# Minibinder variants against a DUF3912 domain-containing protein

The target is a DUF3912 domain-containing protein.

Target sequence: MLNFDITGQKAYVKDGPHRNQIGIIKRDSAENSAKYVIVIDGMDIDIELKDIVLIDVDVRQFHDWCEEQGYL

Starting binder sequence: SEVEELLEILRRVAVNPERIARREGRNMPSTLTIEIRGGIIYIIFRVRDKVIDESFLDDERAREAIITIYFRVLEAFGFKLIPQ

Here is the predicted structure of the unmutated complex.
């Protein structure tokens, strides 16, 4: 996968009621919002990137993605 | 080190706004400060009215924090991270 889409990426929540919980990022399909959603224990929870840390990211794939997309 | 490589990637995207602006048709001046003191990485990024102000230990977990900040920087410039 050379296109770095954060949908499907594992993350943990830094703060709030879900602090330290781990889930999977998906696209928010709500008609009124373009927010991110993290799925924790089968529940869709609205979140912003400032409130999470992406984990288990393959750094080599990340670097390749950045180079290919011209963000380097 | 791997952390240093990631910080350099962040520097290039955050302080090279013409490359980003040209791709998105935007010119958005920004600033990035990265400082490492006493085993802690401090990152402050500003663009428009958006501020990213983070600090974390300079350890193996720093990689994940830096990558997450990279995506927050892209988001602050107005890029969509989920291209669908």
């Amino acid at each position: 996968m050379l296109n770095f889409d954060i949908t499907g990426q594992k993350a943990y929540v830094k703060d709030g009621p879900h602090r330290n919980q781990i889930g999977i990022i998906k696209r928010d399909s709500a008609e009124n919002s373009a927010k991110y959603v993290i799925v924790i224990d089968g529940m869709d929870i609205d979140i912003e990137l400032k409130d999470i840390v992406l984990i288990d990211v393959d750094v080599r794939q990340f670097h390749d993605w950045c180079e290919e997309q011209g963000y380097l | 080190s791997e952390v240093e490589e990631l910080l350099e990637i962040l520097r290039r995207v955050a302080v090279n706004p013409e490359r980003i602006a040209r791709r998105e048709g935007r010119n958005m001046p920004s600033t990035l400060t990265i400082e490492i003191r006493g085993g802690i990485i401090y990152i402050i990024f500003r663009v428009r009215d958006k501020v990213i102000d983070e600090s974390f230990l300079d350890d193996e977990r720093a990689r994940e924090a830096i990558i997450t900040i990279y995506f927050r920087v892209l988001e602050a410039f107005g890029f969509k991270l989920i291209p669908q």

All structures and binding effects described here are computed rather than measured, and they may be in error.

## E64D

The E64D variant looks like a better binder than the starting design in the predictions, and it becomes the baseline. In the binder's second helix, Glu64 lies against target Ile55 and hydrogen-bonds to the backbone of target Asp56, which brings like charges together. The shorter Asp64 gives up that bond and rests on target Leu54 and Ile55. Relief of the repulsion may explain the gain, which comes even though binder Glu75 loses target Tyr36 and binder Leu81 loses target Ile6.

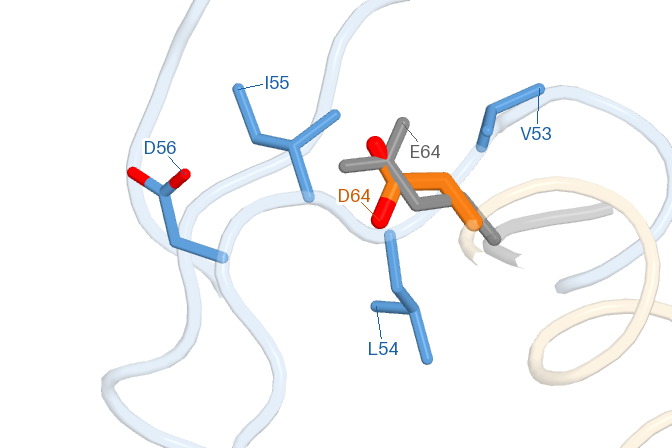
E64D is shown with the old side chain in gray, the new one in orange, and target Val53, Leu54, Ile55 and Asp56 in blue. Throughout, dashed lines are the polar contacts of just the one model drawn; only those that persist from model to model count as bonds in the text.

## I20T

Relative to the baseline, I20T seems to leave predicted complex formation unaffected, and it is not kept. Ile20, in the binder's first helix, lies against target Tyr71, which the smaller, more polar threonine only grazes. Binder Val13 picks up that ring, possibly compensating, while contact with target Asp5 passes from binder Pro83 to Gln84.

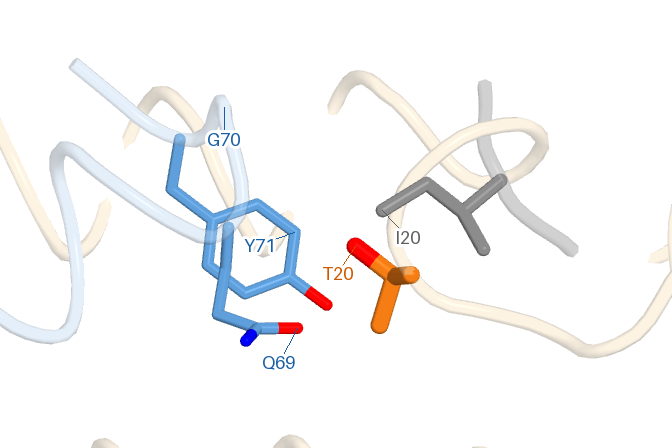
I20T is shown with target Gln69, Gly70 and Tyr71.

## D64V and R72V

With D64V and R72V together, interaction with the target is predicted to be strongly disfavored, and the baseline stands. Before the mutations, binder Asp64 touches target Leu54 and Ile55, and binder Arg72 lies along target Leu49 and Lys50, near the like charge of Lys14. The variant cannot be placed reliably on the target, so its contacts are unknown. Valine is a poor helix former and the pair may destabilize the second helix, but this step does not separate their effects.

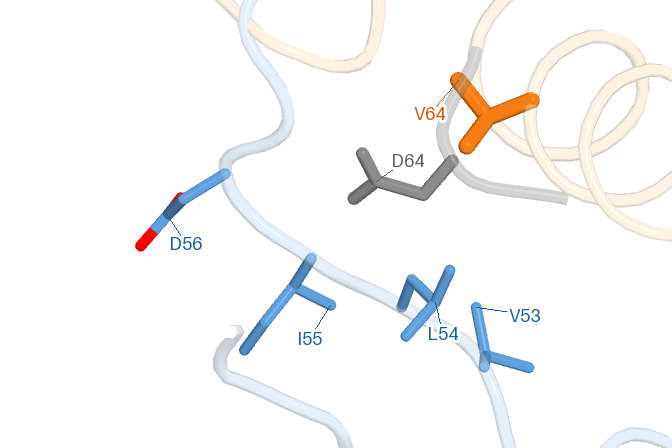
D64V is overlaid on the baseline pose, with target Val53, Leu54, Ile55 and Asp56.

## F79V

As far as predicted binding goes, F79V is beneficial, and it joins the baseline. Phe79, in a binder loop, only brushes target Tyr71, and Val79 has no consistent target contact at this stage. The gains appear nearby: binder Glu75 again lies against target Tyr36 and hydrogen-bonds to it, and binder Leu81 forms a main-chain hydrogen bond with target Ile6. Binder Asp64 loses target Leu54. Removing a bulky ring plausibly lets the loop and the end of the helix settle against the target.

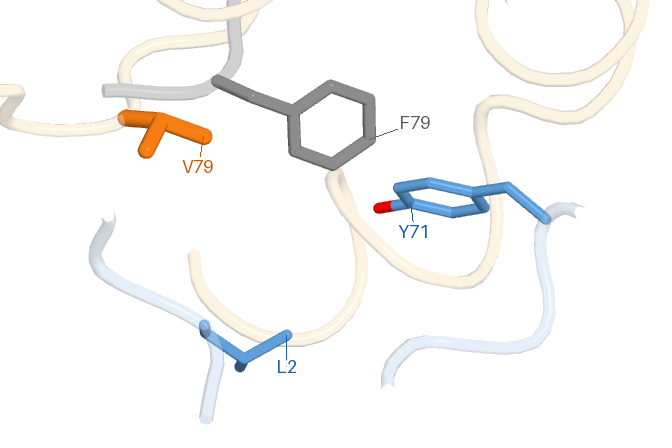
F79V is shown with target Leu2 and Tyr71.

## R12Q and V79F

The variant with R12Q and V79F looks like a worse binder than the baseline in the predictions, and neither mutation is kept. In the binder's first helix, Arg12 rests on target Leu72, whereas Gln12 scarcely reaches target Tyr71. The restored Phe79 does sit against target Tyr71, but binder Glu75 loses target Tyr36 and binder Leu81 no longer presses on target Ile6. This approximate reversal of the previous step suggests that the large ring is again a burden, although R12Q may contribute.

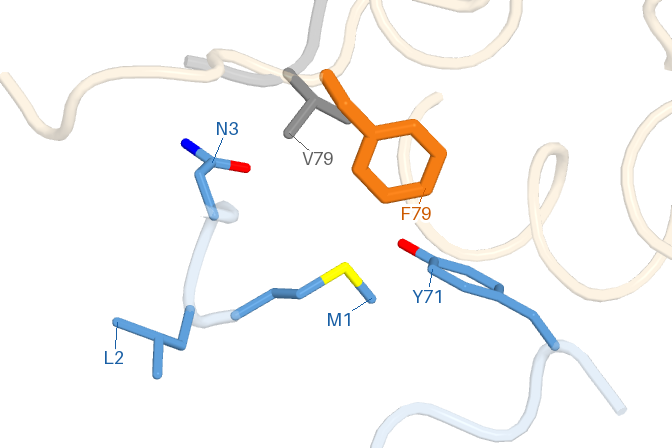
V79F is shown with target Met1, Leu2, Asn3 and Tyr71.

## F71D

Relative to the baseline, F71D is predicted to disfavor complex formation severely, so Phe71 stays. From the binder's second helix, this ring reaches into a hydrophobic cluster formed by target Phe4, Ile6, Leu54 and Phe62. With aspartate, no reliable bound arrangement emerges. The likely cause is the loss of nonpolar contact, together with the cost of stripping water from a carboxylate among side chains that cannot pair with it.

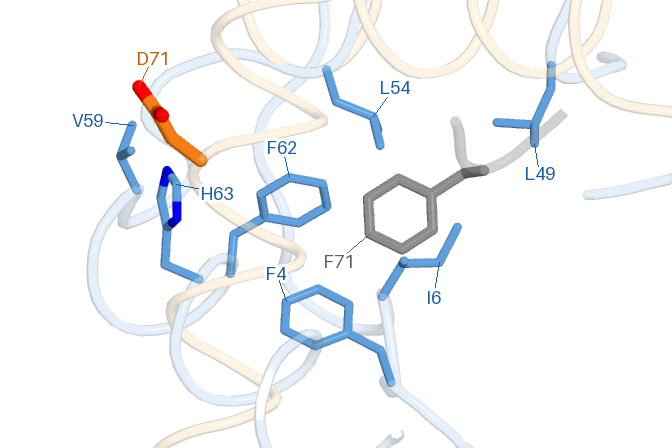
F71D is overlaid on the baseline pose, with target Phe4, Ile6, Leu49, Leu54, Val59, Phe62 and His63.

## I9M

With I9M, interaction with the target is expected to be favored, and the mutation is carried forward. Ile9, in the binder's first helix, touches target His63 and Leu72. Met9 keeps these partners and also reaches target Phe62 and Cys66. Its longer, flexible, nonpolar side chain appears to follow the face of the target helix more fully than branched isoleucine can.

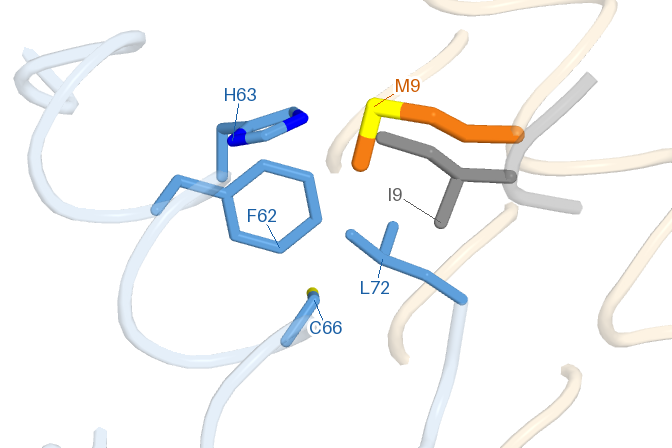
I9M is shown with target Phe62, His63, Cys66 and Leu72.

## T68M

For predicted binding, T68M is highly detrimental, and Thr68 is retained. This threonine in the binder's second helix sits against target Val53 and hydrogen-bonds to the backbone of target Leu54. Met68 spreads across target Leu49, Ile52, Val53 and Leu54 but lacks the bond. Elsewhere, binder Arg23 gains target Gln69, while binder Arg12 and Arg63 lose target Leu72 and Val59, respectively. The site seems to suit a small side chain that satisfies the target backbone, and broader nonpolar contact is no substitute.

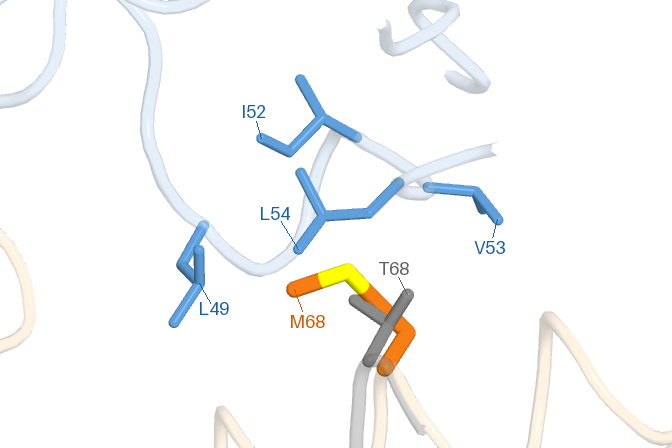
T68M is shown with target Leu49, Ile52, Val53 and Leu54.

## M9K and L74M

The variant with M9K and L74M is modelled as a worse binder than the baseline and is set aside. Binder Lys9 keeps methionine's contacts with target Phe62, His63 and Cys66 and adds a hydrogen bond to His63, but loses target Leu72. In the binder's second helix, Met74 touches target Trp65 and Tyr71 just as leucine does.

Binder Arg23 gains contacts with target Gln69 and Tyr71. However, binder Val13 and Glu75 no longer lie against target Tyr71 and Tyr36, respectively, and binder Leu81 loses its main-chain bond to target Ile6. A charge in the largely nonpolar site around position 9 is a plausible cause, though this step alone cannot establish it.

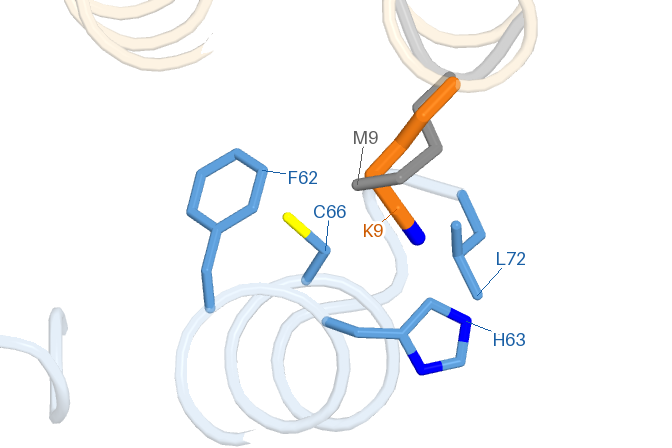
M9K is shown with target Phe62, His63, Cys66 and Leu72.

## P17L and Y70I

Relative to the baseline, P17L with Y70I seems to favor complex formation in the predictions, and both are carried forward. In the binder's first helix, Pro17 has no lasting target contact, whereas Leu17 lies against target Tyr71. In the second helix, Tyr70 touches target Phe62 and Cys66 and hydrogen-bonds to the backbone of target Tyr71, while the smaller Ile70 keeps only Phe62.

Binder Asn16 now touches target Tyr71 and bonds to its backbone, and binder Val13 gains target Leu72. Binder Glu2 and Leu6 lose target Val59 and Phe62, respectively, and binder Arg19 loses its bond to the backbone of target Leu72. Removing proline may regularize the first helix, and a smaller residue 70 may make room for the target's C-terminal loop. Neither mutation can be credited alone.

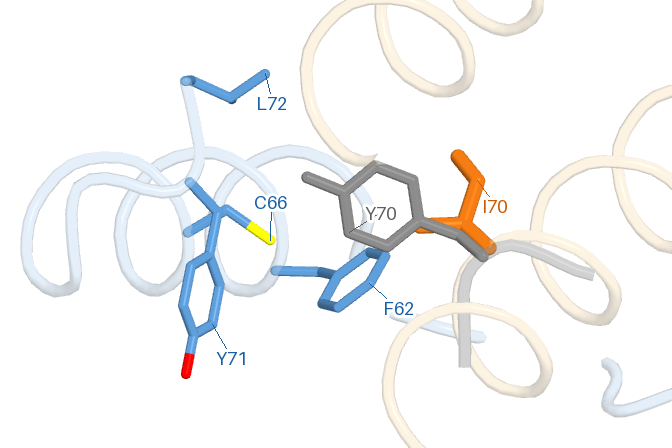
Y70I is shown with target Phe62, Cys66, Tyr71 and Leu72.

## F71L

With F71L, interaction with the target is predicted to be unaffected, and the baseline keeps Phe71. Binder Leu71 still meets target Phe4, Leu54 and Phe62 but does not reach Ile6 or Val57 as the ring does. Binder Ile67 also loses target Val59. Set beside F71D, the result suggests that this cluster needs a sizeable hydrophobic side chain, which need not be aromatic.

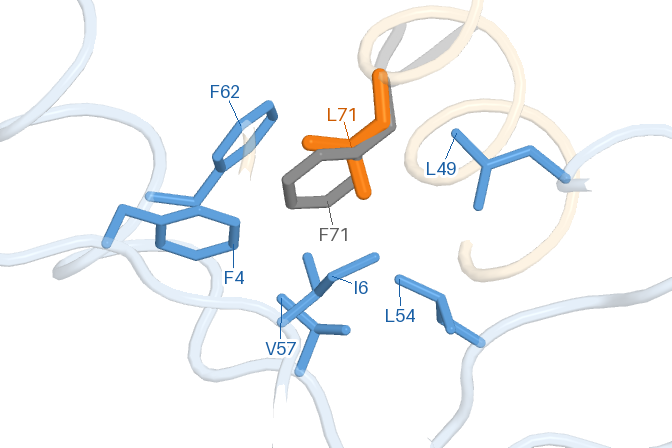
F71L is shown with target Phe4, Ile6, Leu49, Leu54, Val57 and Phe62.

## R72A and P83S

As far as computed binding goes, R72A with P83S is neutral, and neither is adopted. Binder Ala72 gives up arginine's contact with target Lys50 and only skims Leu49, but it also removes a positive charge near target Lys14. In the binder's tail, Ser83 stays against target Asp5 as proline does, adds a hydrogen bond to it, and bonds through its backbone to target Arg27. The gains and losses may cancel, or each may be small.

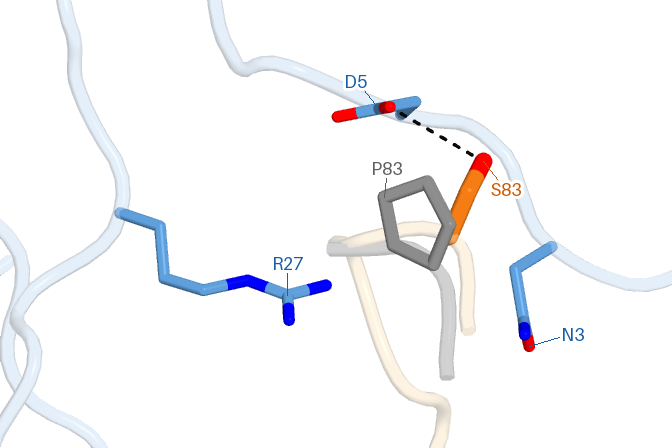
P83S is shown with target Asn3, Asp5 and Arg27.

## D64N and P83R

The variant with D64N and P83R looks like neither a better nor a worse binder in the predictions, so the baseline is unchanged. Binder Asn64 touches target Ile55 as aspartate does, which suggests that a negative charge is dispensable there. Binder Arg83 preserves proline's contact with target Asp5 but forms no salt bridge, despite the complementary charges.

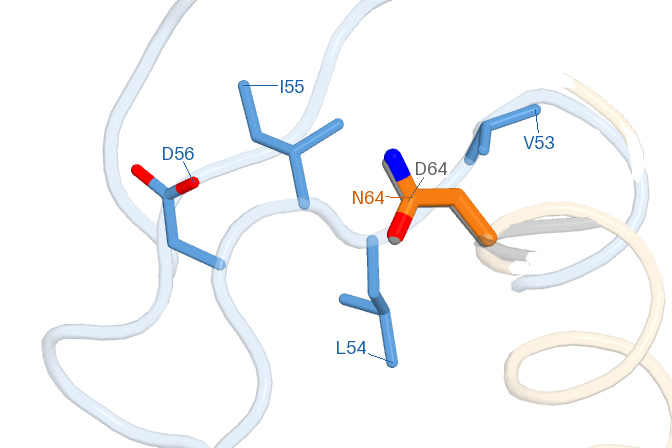
D64N is shown with target Val53, Leu54, Ile55 and Asp56.

## L17F

Relative to the baseline, L17F is predicted to disfavor complex formation, and Leu17 stays. Both side chains lie against target Tyr71. With phenylalanine, however, binder Val13 loses target Tyr71 and Leu72, and binder Ile67 loses target Val59. A new hydrogen bond from binder Asn16 to the backbone of target Leu72 apparently fails to compensate. The larger, rigid ring may crowd the fit between the first helix and the target's C-terminal loop.

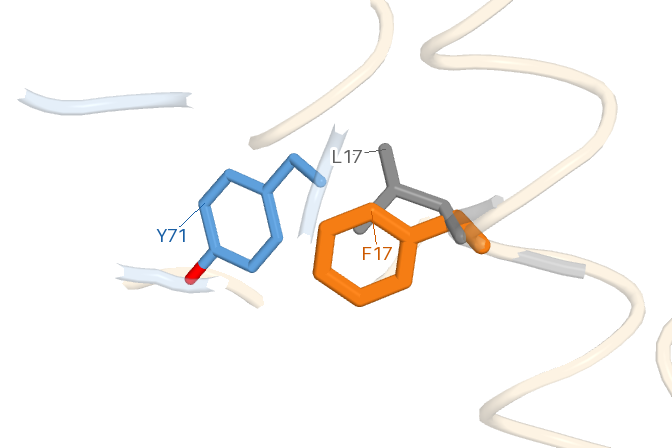
L17F is shown with target Tyr71.

## R61L and P83E

With R61L and P83E, interaction with the target is expected to be unaffected, and the baseline stands. Arg61, in the binder's second helix, hydrogen-bonds to target Tyr12, while Leu61 finds no regular partner. Binder Glu83 keeps proline's contact with target Asp5 and adds a bond to it through its own backbone, at the price of placing negative charges together. Either these polar contacts contribute little or their effects offset each other.

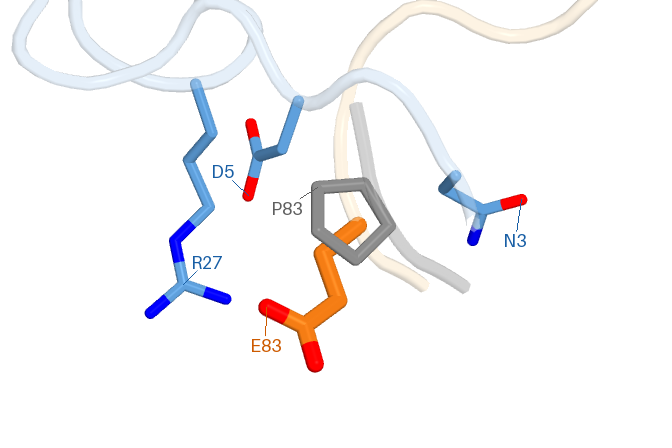
P83E is shown with target Asn3, Asp5 and Arg27.

## D64F

For predicted binding, D64F is neutral, and Asp64 remains. Binder Phe64 rests on target Ile55 just as aspartate does, and the ring finds no additional partner. Because aspartate, asparagine and phenylalanine all fare similarly, the earlier gain from E64D more likely reflects removal of glutamate's poorly placed charge than any special fit of aspartate.

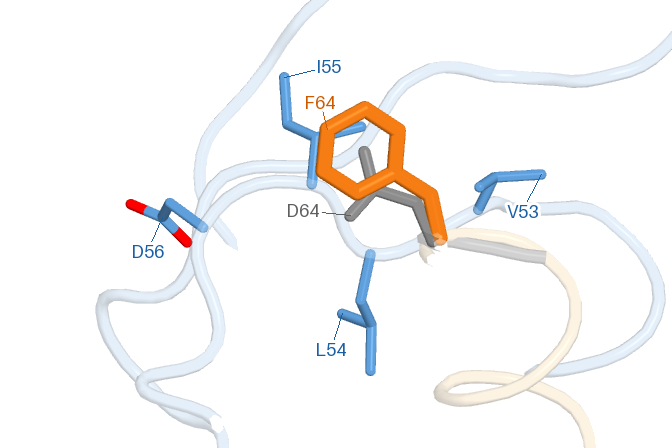
D64F is shown with target Val53, Leu54, Ile55 and Asp56.

## L74M

The L74M variant is modelled as neither a better nor a worse binder than the baseline, and it is not kept. Binder Leu74 touches target Phe62, Trp65 and Tyr71, and Met74 retains Phe62 and Trp65. Binder Val13, Ile67 and Phe71 lose target Tyr71, Val59 and Val57, respectively, without evident cost. Either nonpolar side chain seems to suit this aromatic surface. This points to M9K as the cause of the earlier decline with M9K and L74M, although the baseline has since changed.

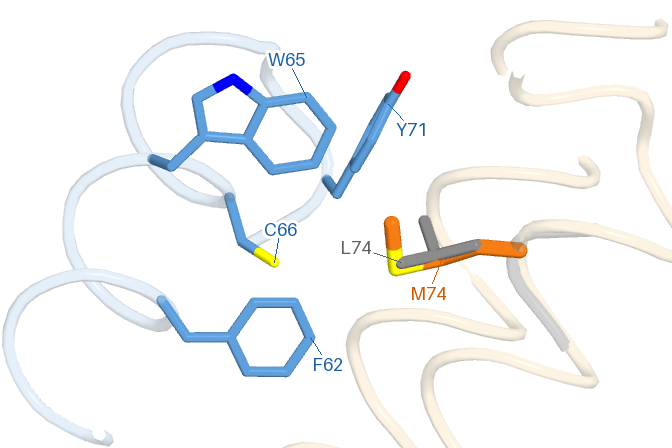
L74M is shown with target Phe62, Trp65, Cys66 and Tyr71.

## The resulting design

The best design overall carries I9M, P17L, E64D, Y70I and F79V. It is predicted to bind far better than the starting design, and its interface is modelled with confidence.

Final binder sequence: SEVEELLEMLRRVAVNLERIARREGRNMPSTLTIEIRGGIIYIIFRVRDKVIDESFLDDERARDAIITIIFRVLEAFGVKLIPQ

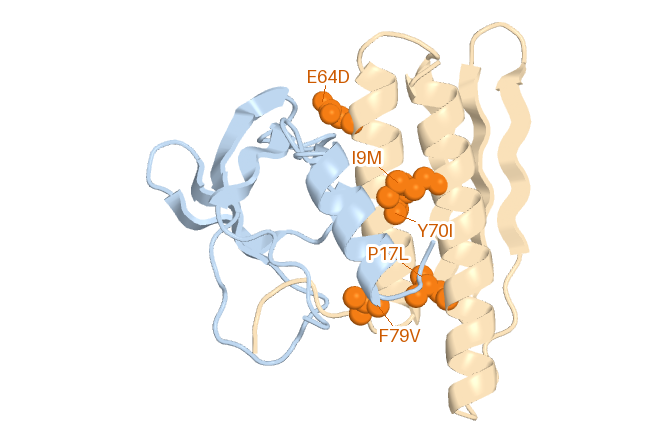
The whole final complex is shown with the target in pale blue, the binder in pale orange and the side chains that differ from the start as orange spheres.

## What the target wants from a binder

The predictions favor a hydrophobic face on the binder's second helix, with a small polar anchor beside it. Position 71 takes phenylalanine or leucine against target Phe4, Leu54 and Phe62, and position 74 takes leucine or methionine against target Phe62 and Trp65. Threonine at 68 supplies the anchor by hydrogen-bonding to the backbone of target Leu54.

On the first helix, they favor methionine at 9, spanning target Phe62, His63, Cys66 and Leu72, and leucine at 17 against target Tyr71, the latter in combination with isoleucine at binder position 70. Valine is preferred to phenylalanine at 79, apparently because it lets binder Glu75 and Leu81 bond to target Tyr36 and Ile6. Binder positions 64 and 83 accept varied side chains, and the arginines at 61 and 72 appear replaceable in the R61L and R72A combinations tested.

The predictions argue most strongly against aspartate at binder position 71, methionine at 68, and valines at 64 and 72 together. They also disfavor phenylalanine at 17 or 79, glutamate at 64 and, probably, lysine at 9.